Sequence variants of a minibinder against ferredoxin

The target is ferredoxin: MAFVITLPCVGVKDGACAEVCPADCIETTDAADQYFIDPERCIDCDVCVTVCPVDAIYRETEVPEEWESFTARNAAFFTPEESQ

The starting design is a 93-residue minibinder: SLSPEQVERIAEKVVRVAERRNDPALFLDIVERSADIVRSDFLVREFANVADRRRDQAKYLPKMIRASRRLATLRFSADARRRLEEVRRRVQQ

Folding the sequences together gives this model.
Amino acid sequence: MAFVITLPCVGVKDGACAEVCPADCIETTDAADQYFIDPERCIDCDVCVTVCPVDAIYRETEVPEEWESFTARNAAFFTPEESQ
Amino acid sequence: SLSPEQVERIAEKVVRVAERRNDPALFLDIVERSADIVRSDFLVREFANVADRRRDQAKYLPKMIRASRRLATLRFSADARRRLEEVRRRVQQ
Repeated sequence: MAFVITLPCVGVKDGACAEVCPADCIETTDAADQYFIDPERCIDCDVCVTVCPVDAIYRETEVPEEWESFTARNAAFFTPEESQ
Repeated sequence: SLSPEQVERIAEKVVRVAERRNDPALFLDIVERSADIVRSDFLVREFANVADRRRDQAKYLPKMIRASRRLATLRFSADARRRLEEVRRRVQQ
């Protein structure tokens, strides 16, 4: 039960969410087009939701249907690629 | 779980973001939604300061009422509780 950063973050990458995250579970890289939330470390606070200037962050169960793929996208950032 | 020191730092960062954006509504929303996570006397003090500075701006009154109600459900020092009750009397009239 975590929060998910969705499409509005893409190309914006404001960063206030990472700044205020008490669990330090919001990360990105220079190559990535958004910030990502680690669903394993998220402590279910609401702080990041409110500070996002583009309203990109939703509770996992409240992610709009059109952005459901972002749940997996956030989690995949923190997991190794599947073994080949 | 967050240490008291980590909670204080997060509360300070939240205030800094709201001030940087000159956005009192953002601060009040965060207090209402997340005061249980960033629970500190510092947060109560800053809420009281915002409520005092904006007391004549009716557009913030609904958010101040909701934030004050959320803070009233949490435990703070006796001094912070007294400040909170003073604000609550004013904004709920």

All structures described here are generated by a model, and every effect on binding is predicted from those structures rather than measured.

The first design, L2F+D29K, alters the binder's N-terminal loop and helix 2, and leaves predicted binding about the same. Binder L2 lies against target P22, whereas F2 lies against target I43 and C45. Binder D29 only grazes target T50, while K29 packs against it and hydrogen bonds to its backbone. Among other changes, binder R9 gains a salt bridge to target D24, and binder V14 and L26 lose their packing on target V20 and T50, respectively. The gains and losses may cancel. The starting design remains the baseline, the best design so far, on which each new one is built and against which it is judged.

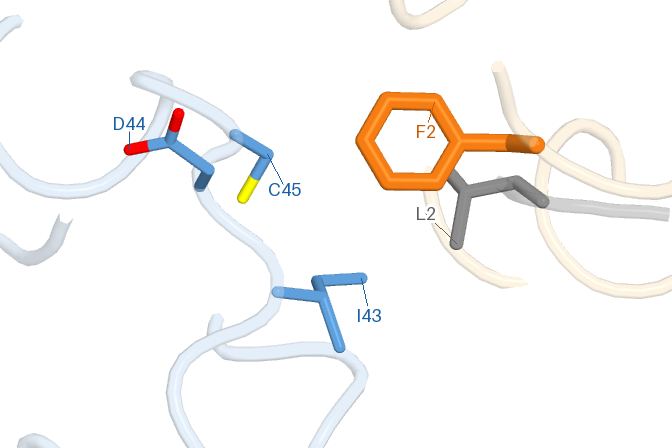
L2F near target I43, D44 and C45, with the old binder laid onto the new pose; the old side chain is gray, the new one orange and target residues blue. Only one of the repeated predictions is pictured each time, with dashes for its possible hydrogen bonds; only those that persist from model to model count as bonds in the text.

K13M, in helix 1, has a negative predicted effect. Binder K13 makes only marginal contact with target E19 and V20, yet the methionine variant cannot be placed on the target with confidence. Methionine keeps much of lysine's length without its charge, so the positive charge may matter beside this acidic surface.

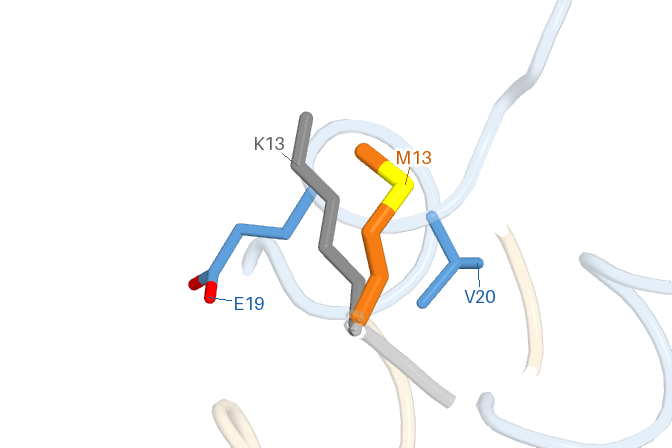
K13M with target E19 and V20.

Predicted binding is weaker with R20E, also in helix 1. Binder R20 forms a salt bridge with target E19, and the mutant yields no reliable complex. Reversing the charge probably turns an attraction into a repulsion between carboxylates.

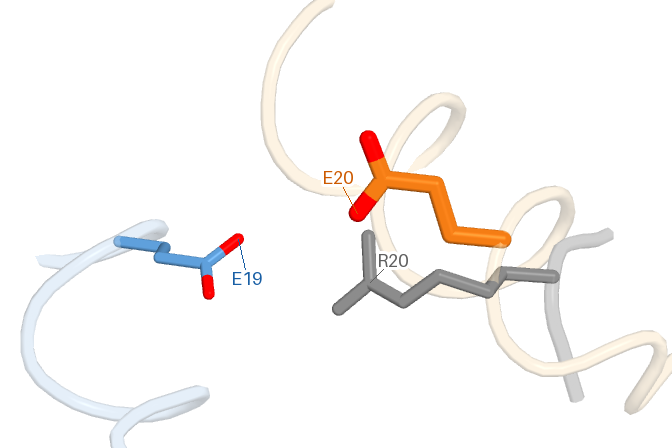
R20E beside target E19.

V17L, in helix 1, makes predicted binding stronger. Binder V17 packs against target E19 alone, while L17 spans A16, E19 and V20 of the same target helix. The pose also shifts: binder I10 gains target V47, binder K13 gains target V20, and binder L2 moves from target P22 to C45, although binder V14 and R21 lose contacts. The longer leucine appears to cover nonpolar surface that valine cannot reach. V17L enters the baseline.

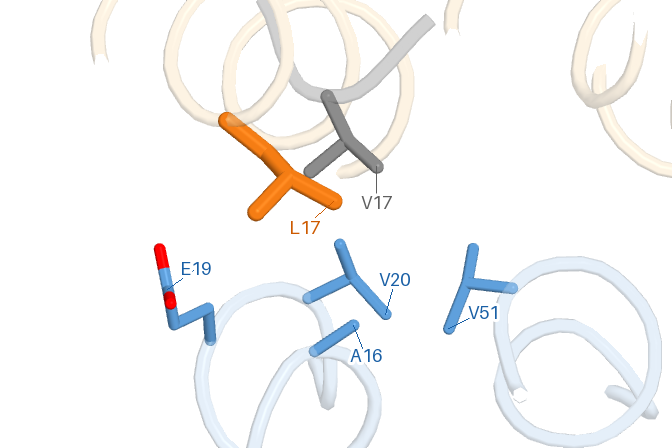
V17L with target A16, E19, V20 and V51.

At the same position, L17R has a strongly negative predicted effect. Where the leucine sits against target A16, E19 and V20, arginine leaves the model without a convincing binding mode. A charged group is probably a poor match for the nonpolar side chains of target A16 and V20, even with acidic residues nearby.

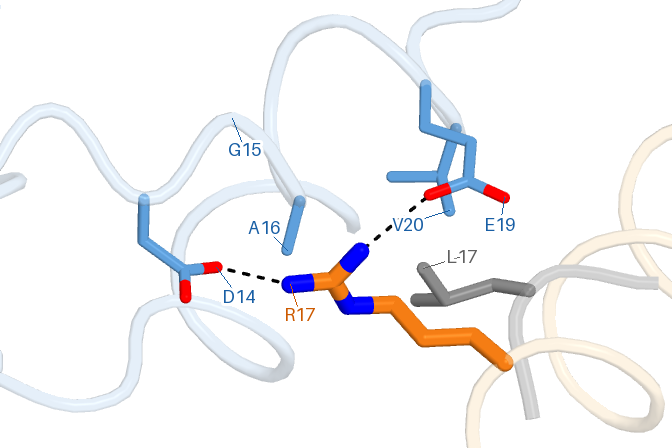
L17R with target D14, G15, A16, E19 and V20.

For Q6L+V14I, both in helix 1, the predicted effect is positive. Binder Q6 only brushes target I43, whereas L6 packs against the ring of target P22. Binder position 14 stays at the edge of target V20 with either side chain, and binder R33 loses a hydrogen bond to the backbone of target T50. The new hydrophobic contact is a plausible contributor, but neither mutation is tested alone, so the gain belongs to the pair. Both are carried forward.

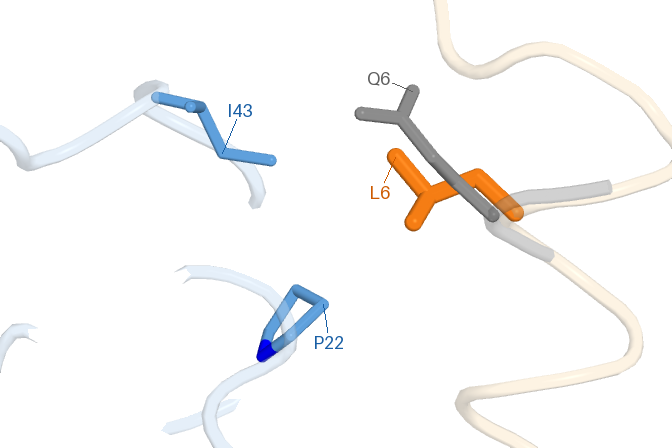
Q6L with target P22 and I43.

L6F gives weaker predicted binding. Binder F6 keeps the leucine's contact with target P22 and adds target I43, so the contacts do not explain the decline. The rigid aromatic ring may simply fit less well between these target loops.

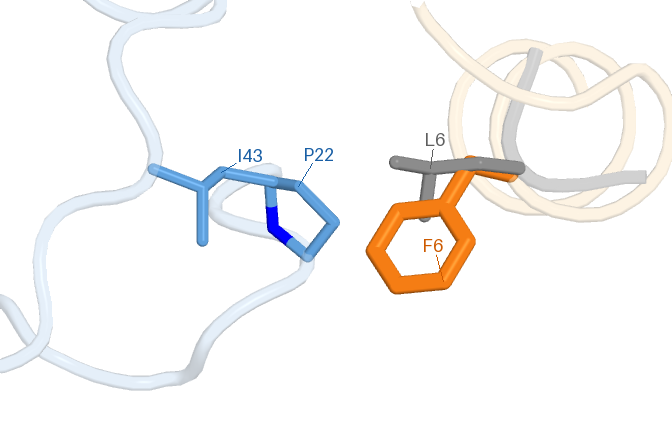
L6F with target P22 and I43.

I10T, in helix 1, is neutral in the prediction and is not retained. Binder I10 packs against target P22 and V47; the smaller, more polar threonine keeps only V47, and binder L6 also loses target P22. Meanwhile binder K13 gains a salt bridge to target D24 and a hydrogen bond to the backbone of target C21, and binder I14 settles on target V20. These additions may offset the lost packing.

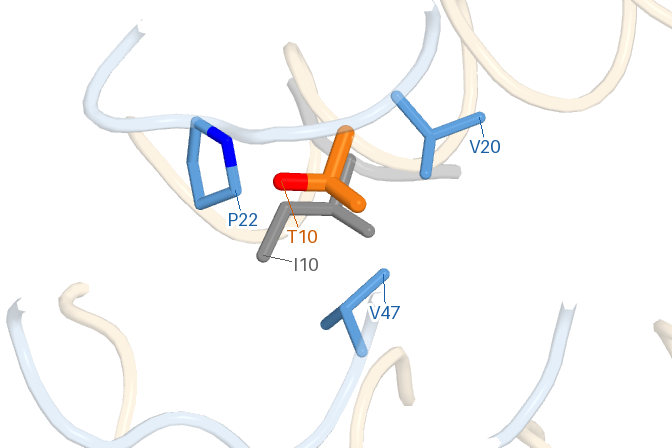
I10T with target V20, P22 and V47.

L17R, now on the baseline containing Q6L+V14I, makes predicted binding much weaker. This time a complex is modelled. Binder R17 forms salt bridges with target D14 and E19 and a hydrogen bond to the D14 backbone, and it still packs against target A16 and E19. However, it gives up target V20, and binder R21 loses its salt bridge to target E19. The arginine seems to compete with a neighbor for an acidic partner while abandoning hydrophobic contact, which would explain why the added polar bonds do not help.

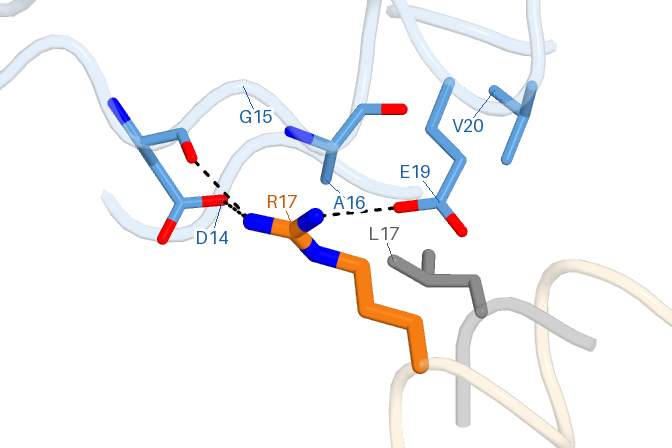
L17R among target D14, G15, A16, E19 and V20.

D56N, in a binder loop, leaves predicted binding essentially unchanged. Neither side chain makes lasting contact with the target, which is consistent with the charge being unimportant here. The baseline keeps D56.

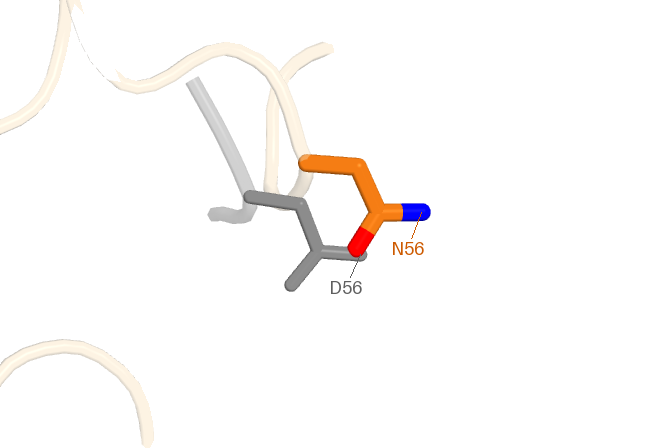
D56N, with no target residue close enough to be drawn.

R21H+I30F changes helices 1 and 2, and its predicted effect is strongly negative. In the baseline, binder R21 forms salt bridges with target D14 and E19, hydrogen bonds to the D14 backbone and packs against target A16, while binder I30 rests on target V51. The double mutant has no dependable pose. Histidine is shorter than arginine and mostly uncharged, and phenylalanine may crowd target V51, so either mutation could be responsible.

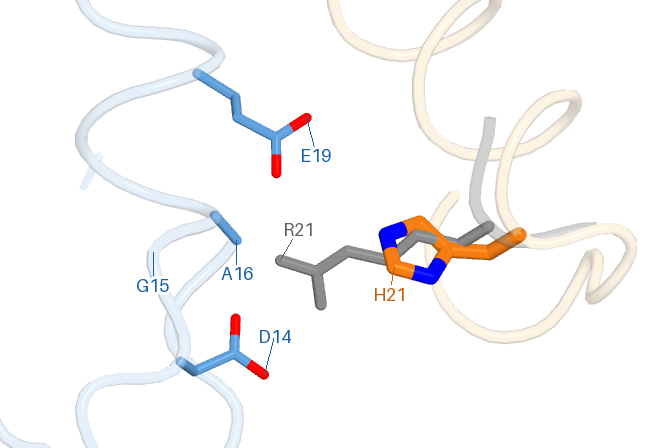
R21H with target D14, G15, A16 and E19, the variant laid onto the earlier design's pose.

With L17M in helix 1, predicted binding stays level. Methionine covers target A16, E19 and V20 just as leucine does, and binder I14 gains packing on target V20. The position therefore appears to accept a nonpolar side chain that reaches farther than valine, without requiring leucine's exact shape. L17 stays in the baseline.

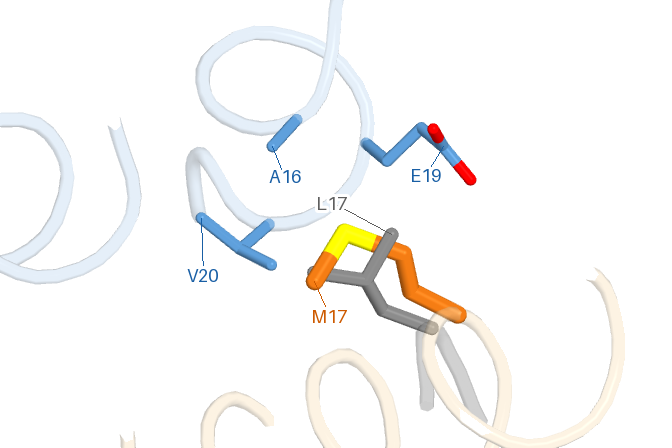
L17M with target A16, E19 and V20.

Predicted binding is much weaker for K13I+I30K, in helices 1 and 2. Binder K13 and I30 pack against target V20 and V51, respectively, and exchanging their side chains leaves no trustworthy complex. Net charge is unchanged, which suggests that the placement of charged and nonpolar groups matters, although the share of each mutation is unknown.

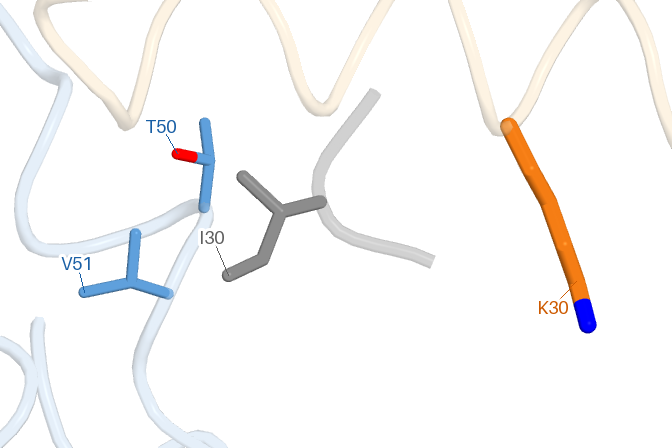
I30K with target T50 and V51, the variant laid onto the earlier design's pose.

K13H+V38W, in helix 1 and the loop after helix 2, has a large negative predicted effect. Binder K13 lies against target V20 and binder V38 only skims target V47; with both replaced, the binder's placement becomes uncertain. Loss of the lysine, the bulk of tryptophan at the edge of the interface, or both may account for this.

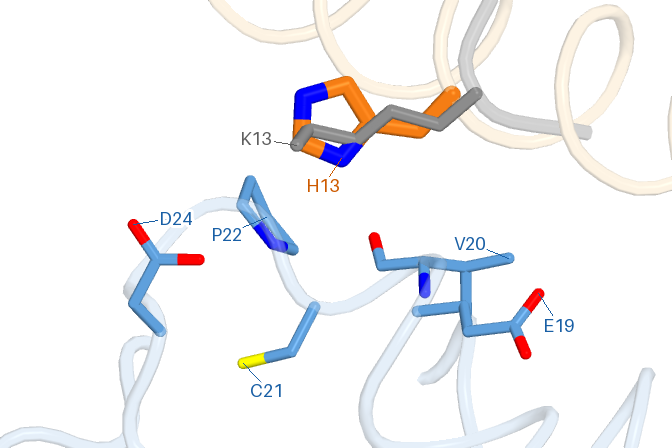
K13H with target E19, V20, C21, P22 and D24.

K13G on its own makes predicted binding much weaker. With no side chain, binder position 13 hardly reaches target V20, and binder L17 loses its packing there too. Glycine may also destabilize helix 1. Together with K13M, this result suggests that both the aliphatic stem and the charged tip of lysine are useful.

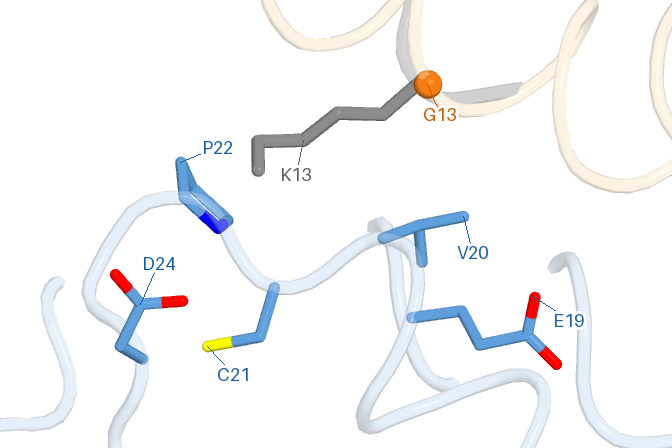
K13G with target E19, V20, C21, P22 and D24.

L26F, in helix 2, has a positive predicted effect. Binder L26 has no persistent contact with the target, while F26 lightly touches target A16 and V51. The larger ring may begin to fill a gap between these nonpolar residues, though such slight contacts explain the gain only in part. L26F joins the baseline.

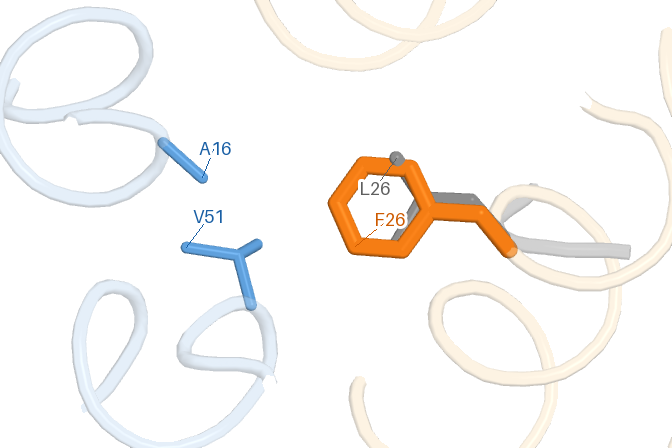
L26F with target A16 and V51.

I10T+I37K, in helices 1 and 2, gives weaker predicted binding. Binder K37 keeps the isoleucine's packing against target D46 and adds a salt bridge to it. The other changes repeat those of I10T alone, including the loss of target P22 by binder positions 6 and 10. Because I10T is neutral on the previous baseline, I37K is the likelier cause. An exposed salt bridge may be worth less here than a branched hydrophobic side chain.

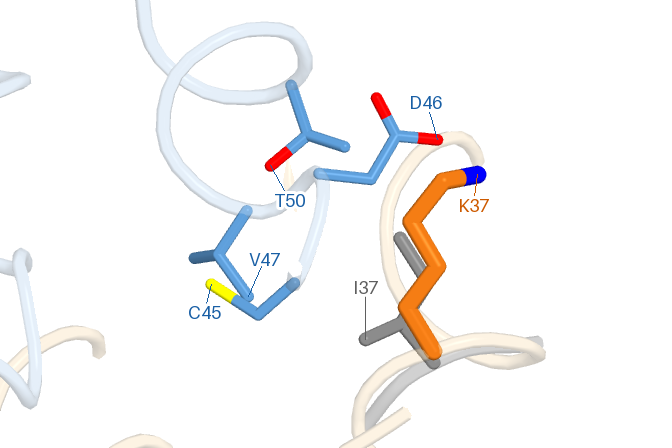
I37K with target C45, D46, V47 and T50.

The predicted effect of R33M, in helix 2, is negative. Binder R33 packs against target T50, hydrogen bonds to the backbone of target V49 and forms a salt bridge with target D55. Methionine preserves only the packing, which points to the guanidinium group as the missing contribution.

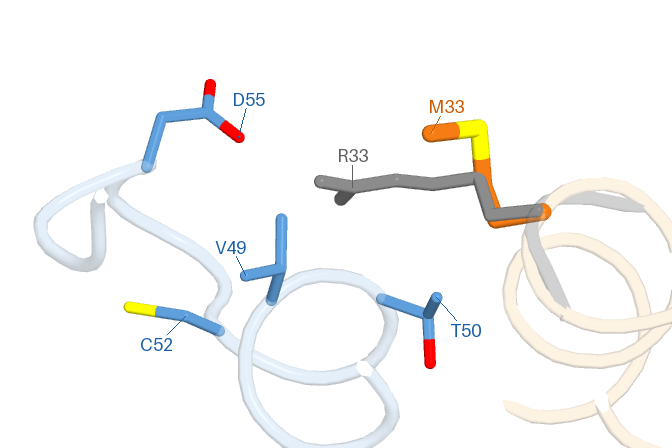
R33M with target V49, T50, C52 and D55.

R21V, in helix 1, leaves predicted binding far weaker. Binder R21 pairs with target D14 and E19 and hydrogen bonds to the D14 backbone. A short, nonpolar valine can do none of this, and no credible pose is obtained. Loss of this arginine could thus be enough to explain the R21H+I30F result as well.

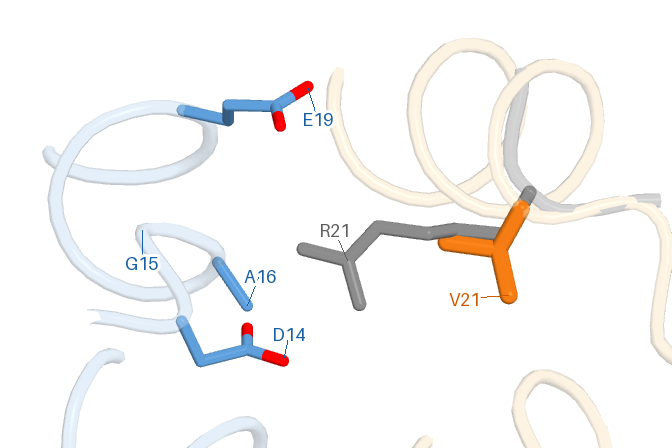
R21V with target D14, G15, A16 and E19, the variant laid onto the earlier design's pose.

The best design overall is Q6L+V14I+V17L+L26F. Its interface is modelled with confidence, and its predicted binding is much stronger than that of the starting design.

Its sequence is: SLSPELVERIAEKIVRLAERRNDPAFFLDIVERSADIVRSDFLVREFANVADRRRDQAKYLPKMIRASRRLATLRFSADARRRLEEVRRRVQQ

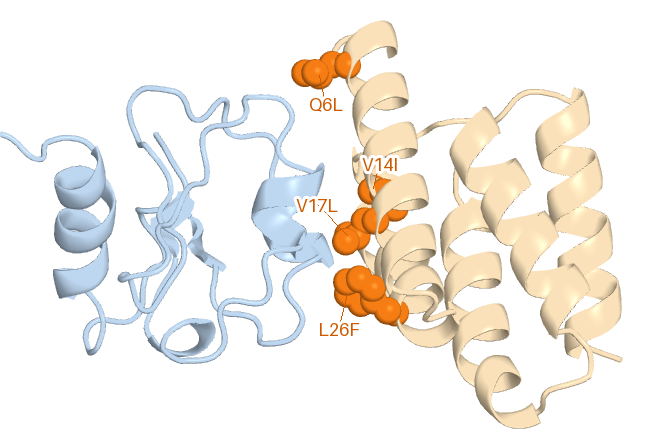
The final complex, with the target pale blue, the binder pale orange and side chains that differ from the start as orange spheres.

Against this ferredoxin, the predictions favor a binder that lays nonpolar side chains from helices 1 and 2 over the target's hydrophobic patches and meets the surrounding acids with basic residues. Binder position 17 does best with leucine or methionine over target A16, E19 and V20. Binder L6 and I10 cover target P22, though threonine is tolerated at position 10. On helix 2, binder I30, S34 and I37 rest on target V51, T50 and D46, respectively, and phenylalanine is preferred to leucine at position 26. Arginine is favored at binder position 20 for target E19, at 21 for target D14 and E19, and at 33 for target D55, as is lysine at 13 beside target V20.

The predictions disfavor removing or reversing those positive charges, placing arginine at binder position 17 and enlarging position 6 to phenylalanine. Lysine at binder position 30 or 37, phenylalanine at 30 and tryptophan at 38 are suspect, but appear only in double mutants. Although the target is acidic, an added salt bridge is not predicted to be a dependable replacement for well-placed hydrophobic packing.